Mutating a minibinder against an Hpt domain-containing protein

The target is an Hpt domain-containing protein from unclassified Betaproteobacteria.

Target sequence: MKSFATVVASEMTRMPPARPHTYNDFDLAAVRDVIGERPDVLLELVMLANKVGGEQMAEVNASAAARDLARLRFAAHNLRNTLTFLHATKAMAVAERVESLATHHEYVIPSELLMQLNVAFEDVLADLSYFFQFES

Starting binder sequence: MSKKLEEAIDLLREIFKRNGISEDQLKLFVVVYLAVAEKLGIKEGLPTQMYEFFKEFYSPVIPEKDIEKAKKFAEEAD

All structures and changes in binding described here come from prediction, not from measurement.

1. The first candidate carries K65E and ranks level with the starting design. Position 65 lies in the binder's fourth helix, where neither lysine nor glutamate keeps a contact with the target, which probably explains why reversing the charge matters so little. The starting design is retained.

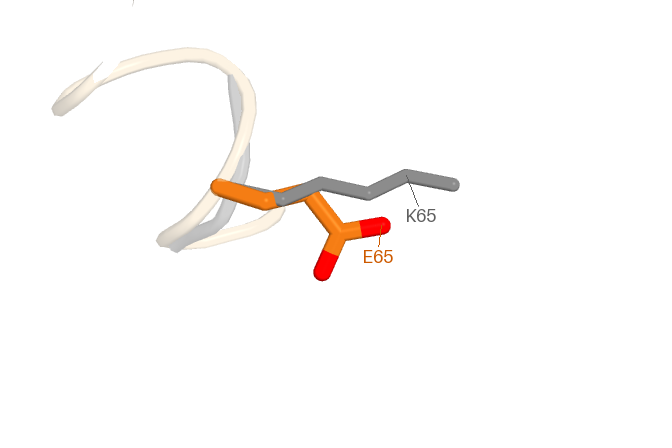
K65E, with the old side chain in gray and the new one in orange; target residues, blue in close-ups, are too distant to appear here. Dashes in these pictures mark polar contacts in a single prediction; the text counts only contacts that most of the models share.

2. Combining G20M, V31A and Y58F gives a candidate that is predicted to bind far worse. In binder helix 2, V31 rests against target E44 and L45, and the shorter alanine reaches neither. Loop position 20 stays off the target, while position 58 in helix 3 only grazes it with either ring. The lost packing at 31 is the likeliest cause, although it is not tested alone.

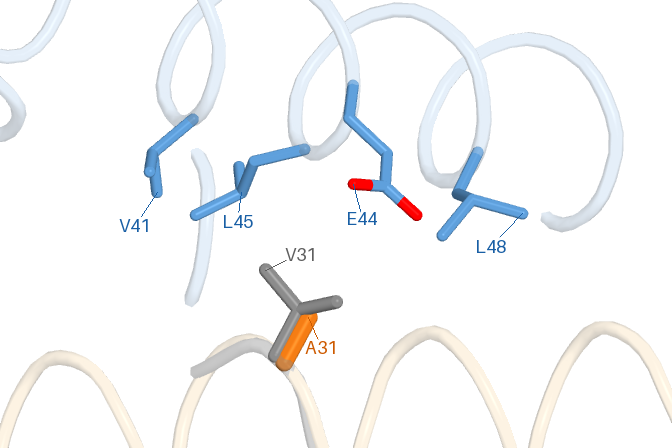
V31A beside target V41, E44, L45 and L48.

3. With V36I alone, the binder outperforms the starting design in silico. Valine at this helix 2 position hardly reaches target V34, whereas isoleucine, one carbon larger, settles against it. Binder L28 also gains contact with target L45, and binder K39 with target I35. A closer hydrophobic fit seems to account for the gain, and V36I is carried forward.

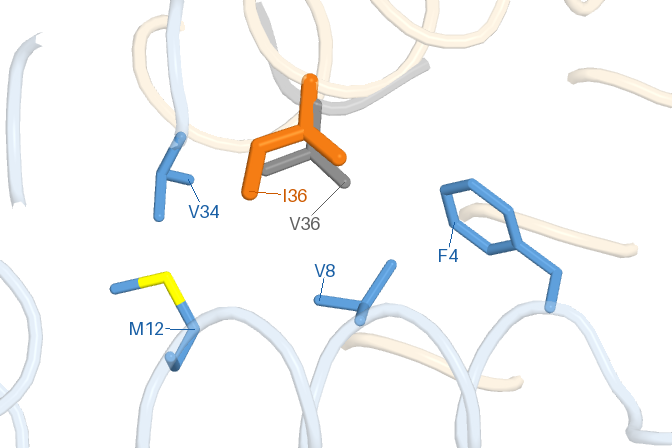
V36I near target F4, V8, M12 and V34, with the old binder laid onto the new pose.

4. The candidate bearing N19M, V31Q and I36T ranks far lower than the best design so far. M19 in binder helix 1 meets target F74, and binder Q31 hydrogen-bonds to target E44 while still touching L45. Binder T36, however, largely lets go of target V34. Polar side chains at 31 and 36 may be poor partners for these aliphatic target residues, even with a new hydrogen bond.

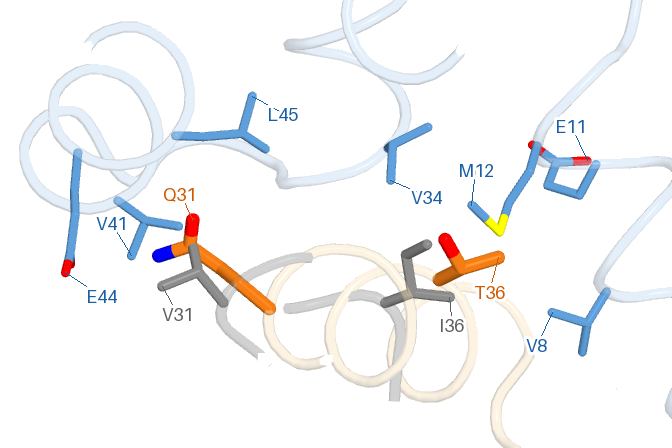
V31Q and I36T with nearby target residues, including V34, E44 and L45.

5. Together, N19R, L28V and V32I underperform by a wide margin in silico. L28 in binder helix 2 spans target L45, L48, A49 and F85, but valine keeps only L48 and F85. Binder I32 preserves the contacts with target L45 and F85, and binder R19 leans on target F74. Underfilling the hydrophobic patch around position 28 is a plausible cause, though the other mutations may contribute.

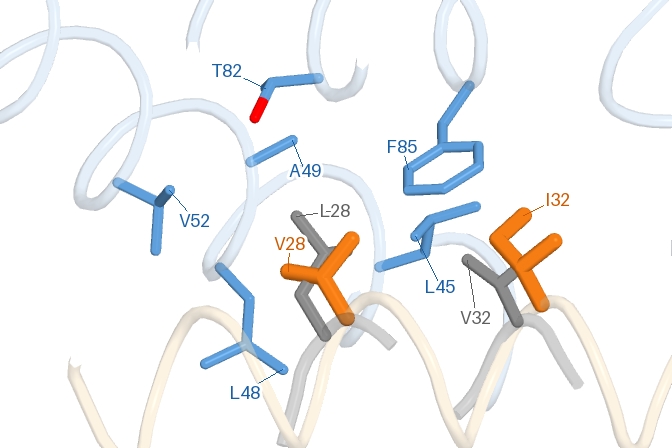
L28V and V32I facing target L45, L48, A49, V52, T82 and F85.

6. Predicted binding is worse with L34K, K39A and E52D. K39 in binder helix 2 hydrogen-bonds to the backbone of target D33 and lies along I35 and G36. Alanine has no side-chain donor and only skims this region. Binder positions 34 and 52 make no lasting target contact before or after, so suspicion falls on K39A, although effects on the binder's own fold remain possible.

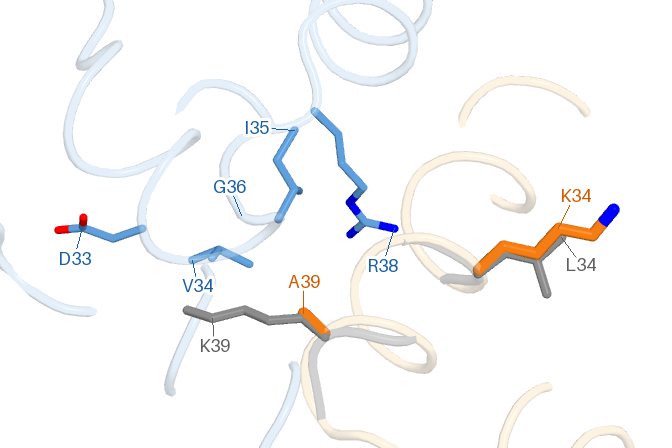
K39A and L34K, shown with target D33, V34, I35, G36 and R38.

7. The single mutation Q25S leaves the ranking essentially unchanged. Q25 in binder helix 2 touches target V52 and hydrogen-bonds to Q56 and N78, while serine merely brushes V52 and Q56. Those bonds appear to bring little net benefit, perhaps because water can satisfy the same groups. The best design so far keeps Q25.

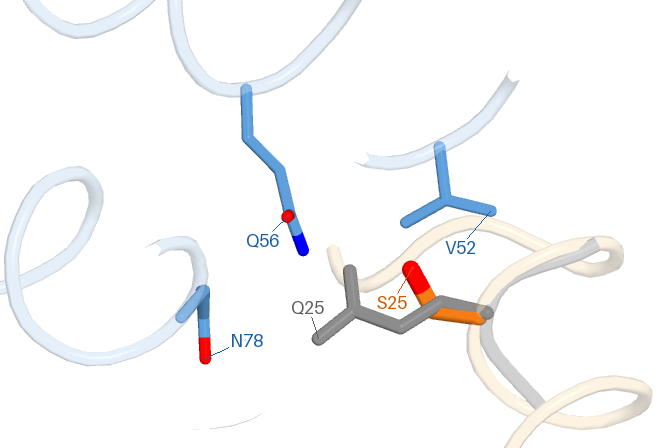
Q25S opposite target V52, Q56 and N78.

8. A candidate with Q25H, L28M and Y58F ranks lower. Binder H25 keeps the hydrogen bond to target Q56 but not to N78, and binder F58 stays at the fringe. Binder M28 retains leucine's partners and adds target V52 and T82, yet binder V31 loses target L45 and binder K39 loses target I35. The longer, more flexible methionine may disturb the seating of helix 2, but its effect cannot be separated from the others.

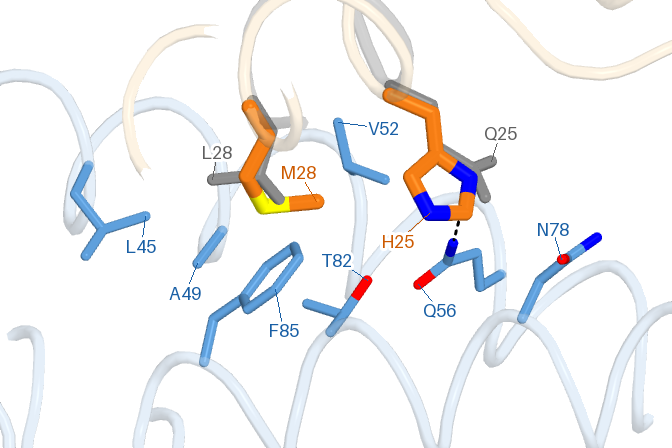
L28M and Q25H among target residues including L45, V52, Q56, T82 and F85.

9. On its own, Q25K is predicted to bind far worse. The binder can no longer be placed reliably on the target, so there are no new contacts to interpret. Since serine gives up glutamine's hydrogen bonds without penalty, the trouble more likely lies in bringing a long, positively charged side chain toward target V52, Q56 and N78.

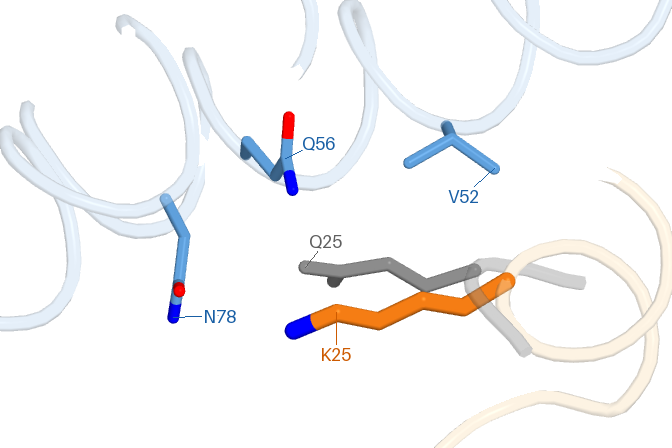
Q25K, drawn with target V52, Q56 and N78.

10. Introducing Q25S, A35G and A74V yields a candidate that ranks higher than the best design so far. Binder S25 again forgoes the hydrogen bonds to target Q56 and N78. Glycine at binder position 35, in helix 2, loosens alanine's contact with target I35, while V74 in binder helix 4 stays clear of the target. Binder K39 gains contact with target V34, but the contacts offer no clear explanation. Because Q25S alone is neutral, the gain presumably involves A35G, A74V or the combination. All three are carried forward.

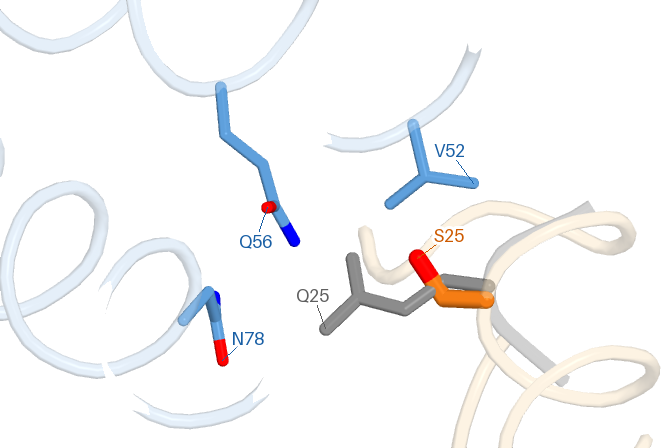
Q25S alongside target V52, Q56 and N78.

11. With D24I, S25I and I36M, the binder underperforms severely in silico. No dependable model of the complex emerges, so any explanation is tentative. Isoleucine cannot form the salt bridge that D24 in binder helix 2 makes with target K51. The other mutations put a bulky, branched residue near target V52 and replace the isoleucine that fits against target V34.

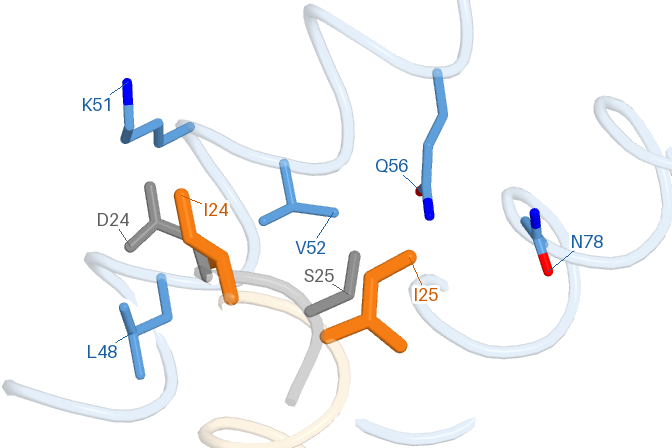
D24I and S25I with target L48, K51, V52, Q56 and N78.

12. F29M is predicted to bind about as well as the best design so far. Phenylalanine at this helix 2 position only glances off target F85, whereas the flexible methionine lies against it. Binder D24 also ceases to sit close to the like-charged target E55. Neither apparent advantage shifts the ranking, and F29 stays.

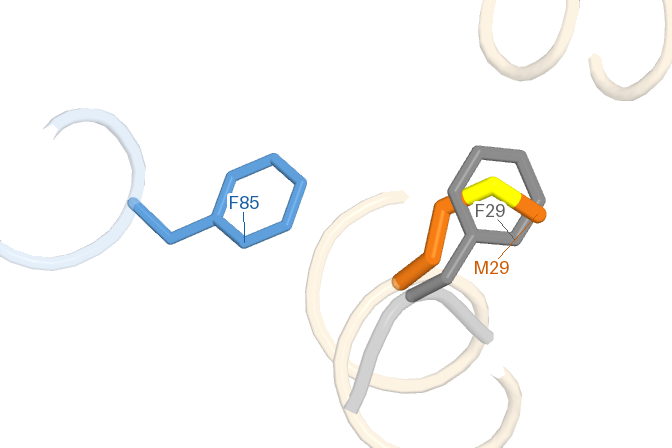
F29M next to target F85.

13. The combination of D24Q, K27H and F57L ranks much lower. F57 in binder helix 3 covers target N81, T84 and F85, and makes backbone hydrogen bonds with H77 and N81. Leucine retains only the F85 contact and the H77 bond. Binder Q24 loses the salt bridge to target K51, while binder H27 adds a hydrogen bond to target E44. Losing the aromatic ring, the charge pair or both probably outweighs that addition.

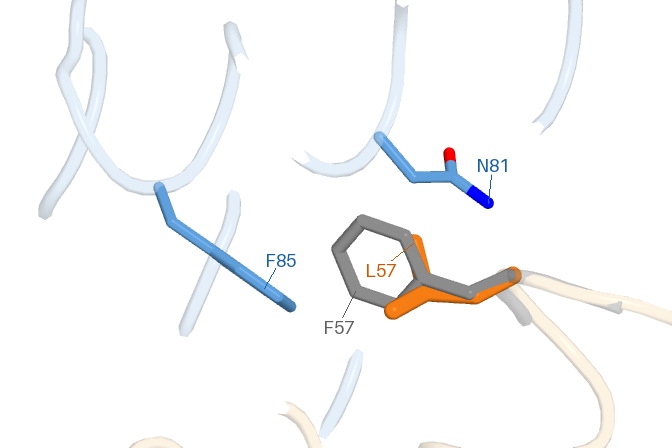
F57L near target N81 and F85, with the old binder laid onto the new pose.

14. Predicted binding is far worse for I36V, E38R and F57V. Binder V36 draws back from target V34, undoing the earlier mutation. E38 in binder helix 2 forms a salt bridge with target R38, and arginine replaces it with neighboring positive charges, despite bonding to the backbone of target I35. Binder V57 keeps the backbone hydrogen bonds but loses target T84 and F85. Any of these changes could contribute.

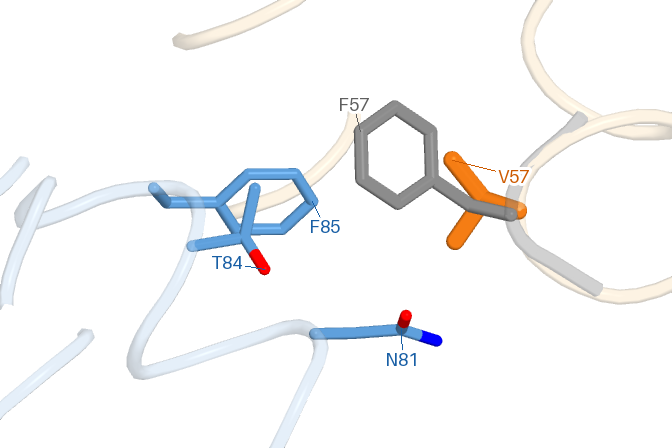
F57V facing target N81, T84 and F85.

15. A candidate carrying K27L, F53Y and F57V underperforms heavily in silico. Its position on the target is too uncertain for contacts to be read. Beforehand, binder K27 lies across target L48, and F53 and F57 in binder helix 3 both touch target F85. Adding a hydroxyl to one ring and removing the other may disrupt this aromatic cluster, though K27L could also play a part.

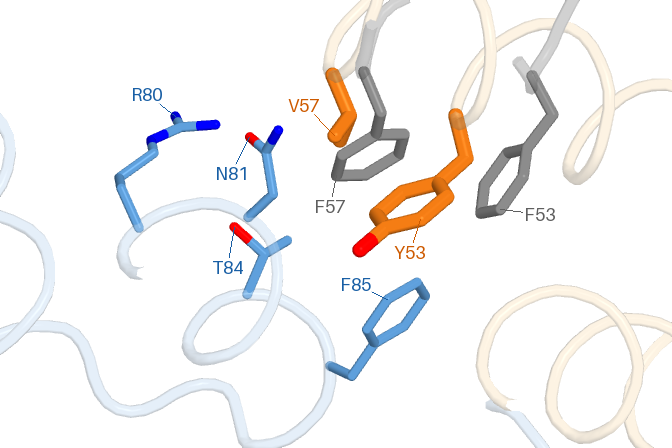
F57V and F53Y with target R80, N81, T84 and F85.

16. F57Q, made alone, ranks lower than the best design so far. Glutamine preserves the backbone hydrogen bonds with target H77 and N81 and still touches N81 and F85, but it loses T84. This isolates a preference for phenylalanine over glutamine, probably because a broad nonpolar ring covers the surface better than a flexible amide. F57 is retained.

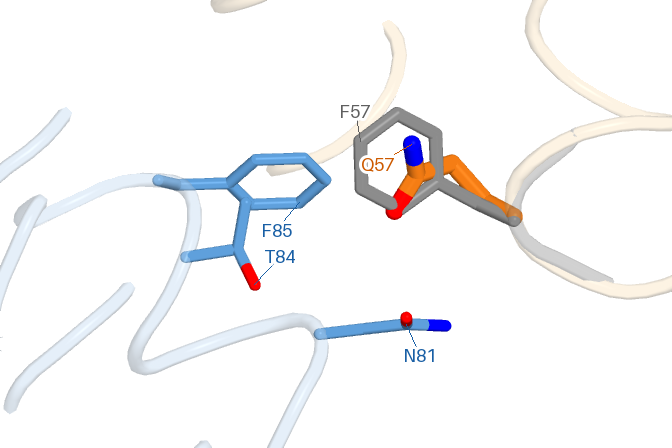
F57Q beside target N81, T84 and F85.

The best design overall is candidate 10, which carries Q25S, A35G, V36I and A74V. It is predicted to bind better than the starting design, and its interface is modelled with confidence.

Final binder sequence: MSKKLEEAIDLLREIFKRNGISEDSLKLFVVVYLGIAEKLGIKEGLPTQMYEFFKEFYSPVIPEKDIEKAKKFVEEAD

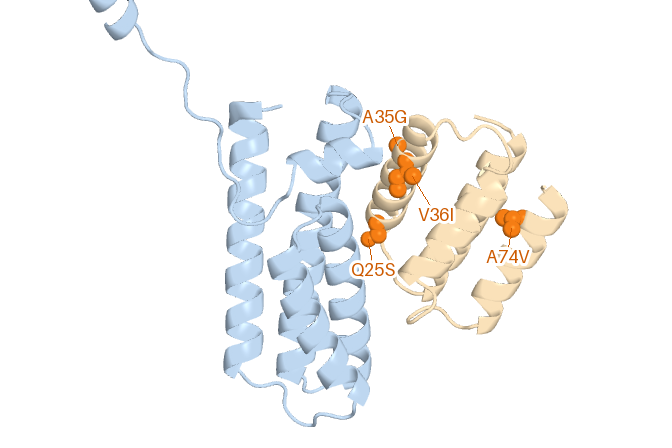
The final complex, with the target in pale blue, the binder in pale orange and side chains that differ from the start as orange spheres.

The predictions favor a binder whose second helix presents a fitted aliphatic face: L28 against target L45, L48, A49 and F85, V31 and V32 around target L45, and I36 against target V34. Charged binder residues flank this face, with D24 pairing with target K51, E38 pairing with target R38, and K39 lying along target V34 and I35. From helix 3, the aromatic F53 and F57 meet target F85, while the nonpolar binder loop residues I21, P60 and V61 cover target F74 and H77.

Single mutations support isoleucine over valine at binder position 36 and phenylalanine over glutamine at 57. At 25 they allow serine or glutamine and strongly disfavor lysine. Less certainly, because the evidence comes from combined mutations, the predictions favor keeping G35 and V74 together. On the same footing, they argue against shortening binder residues 28, 31, 39 or 57, putting methionine at 28, making 31 or 36 polar, and removing the negative charges at 24 and 38.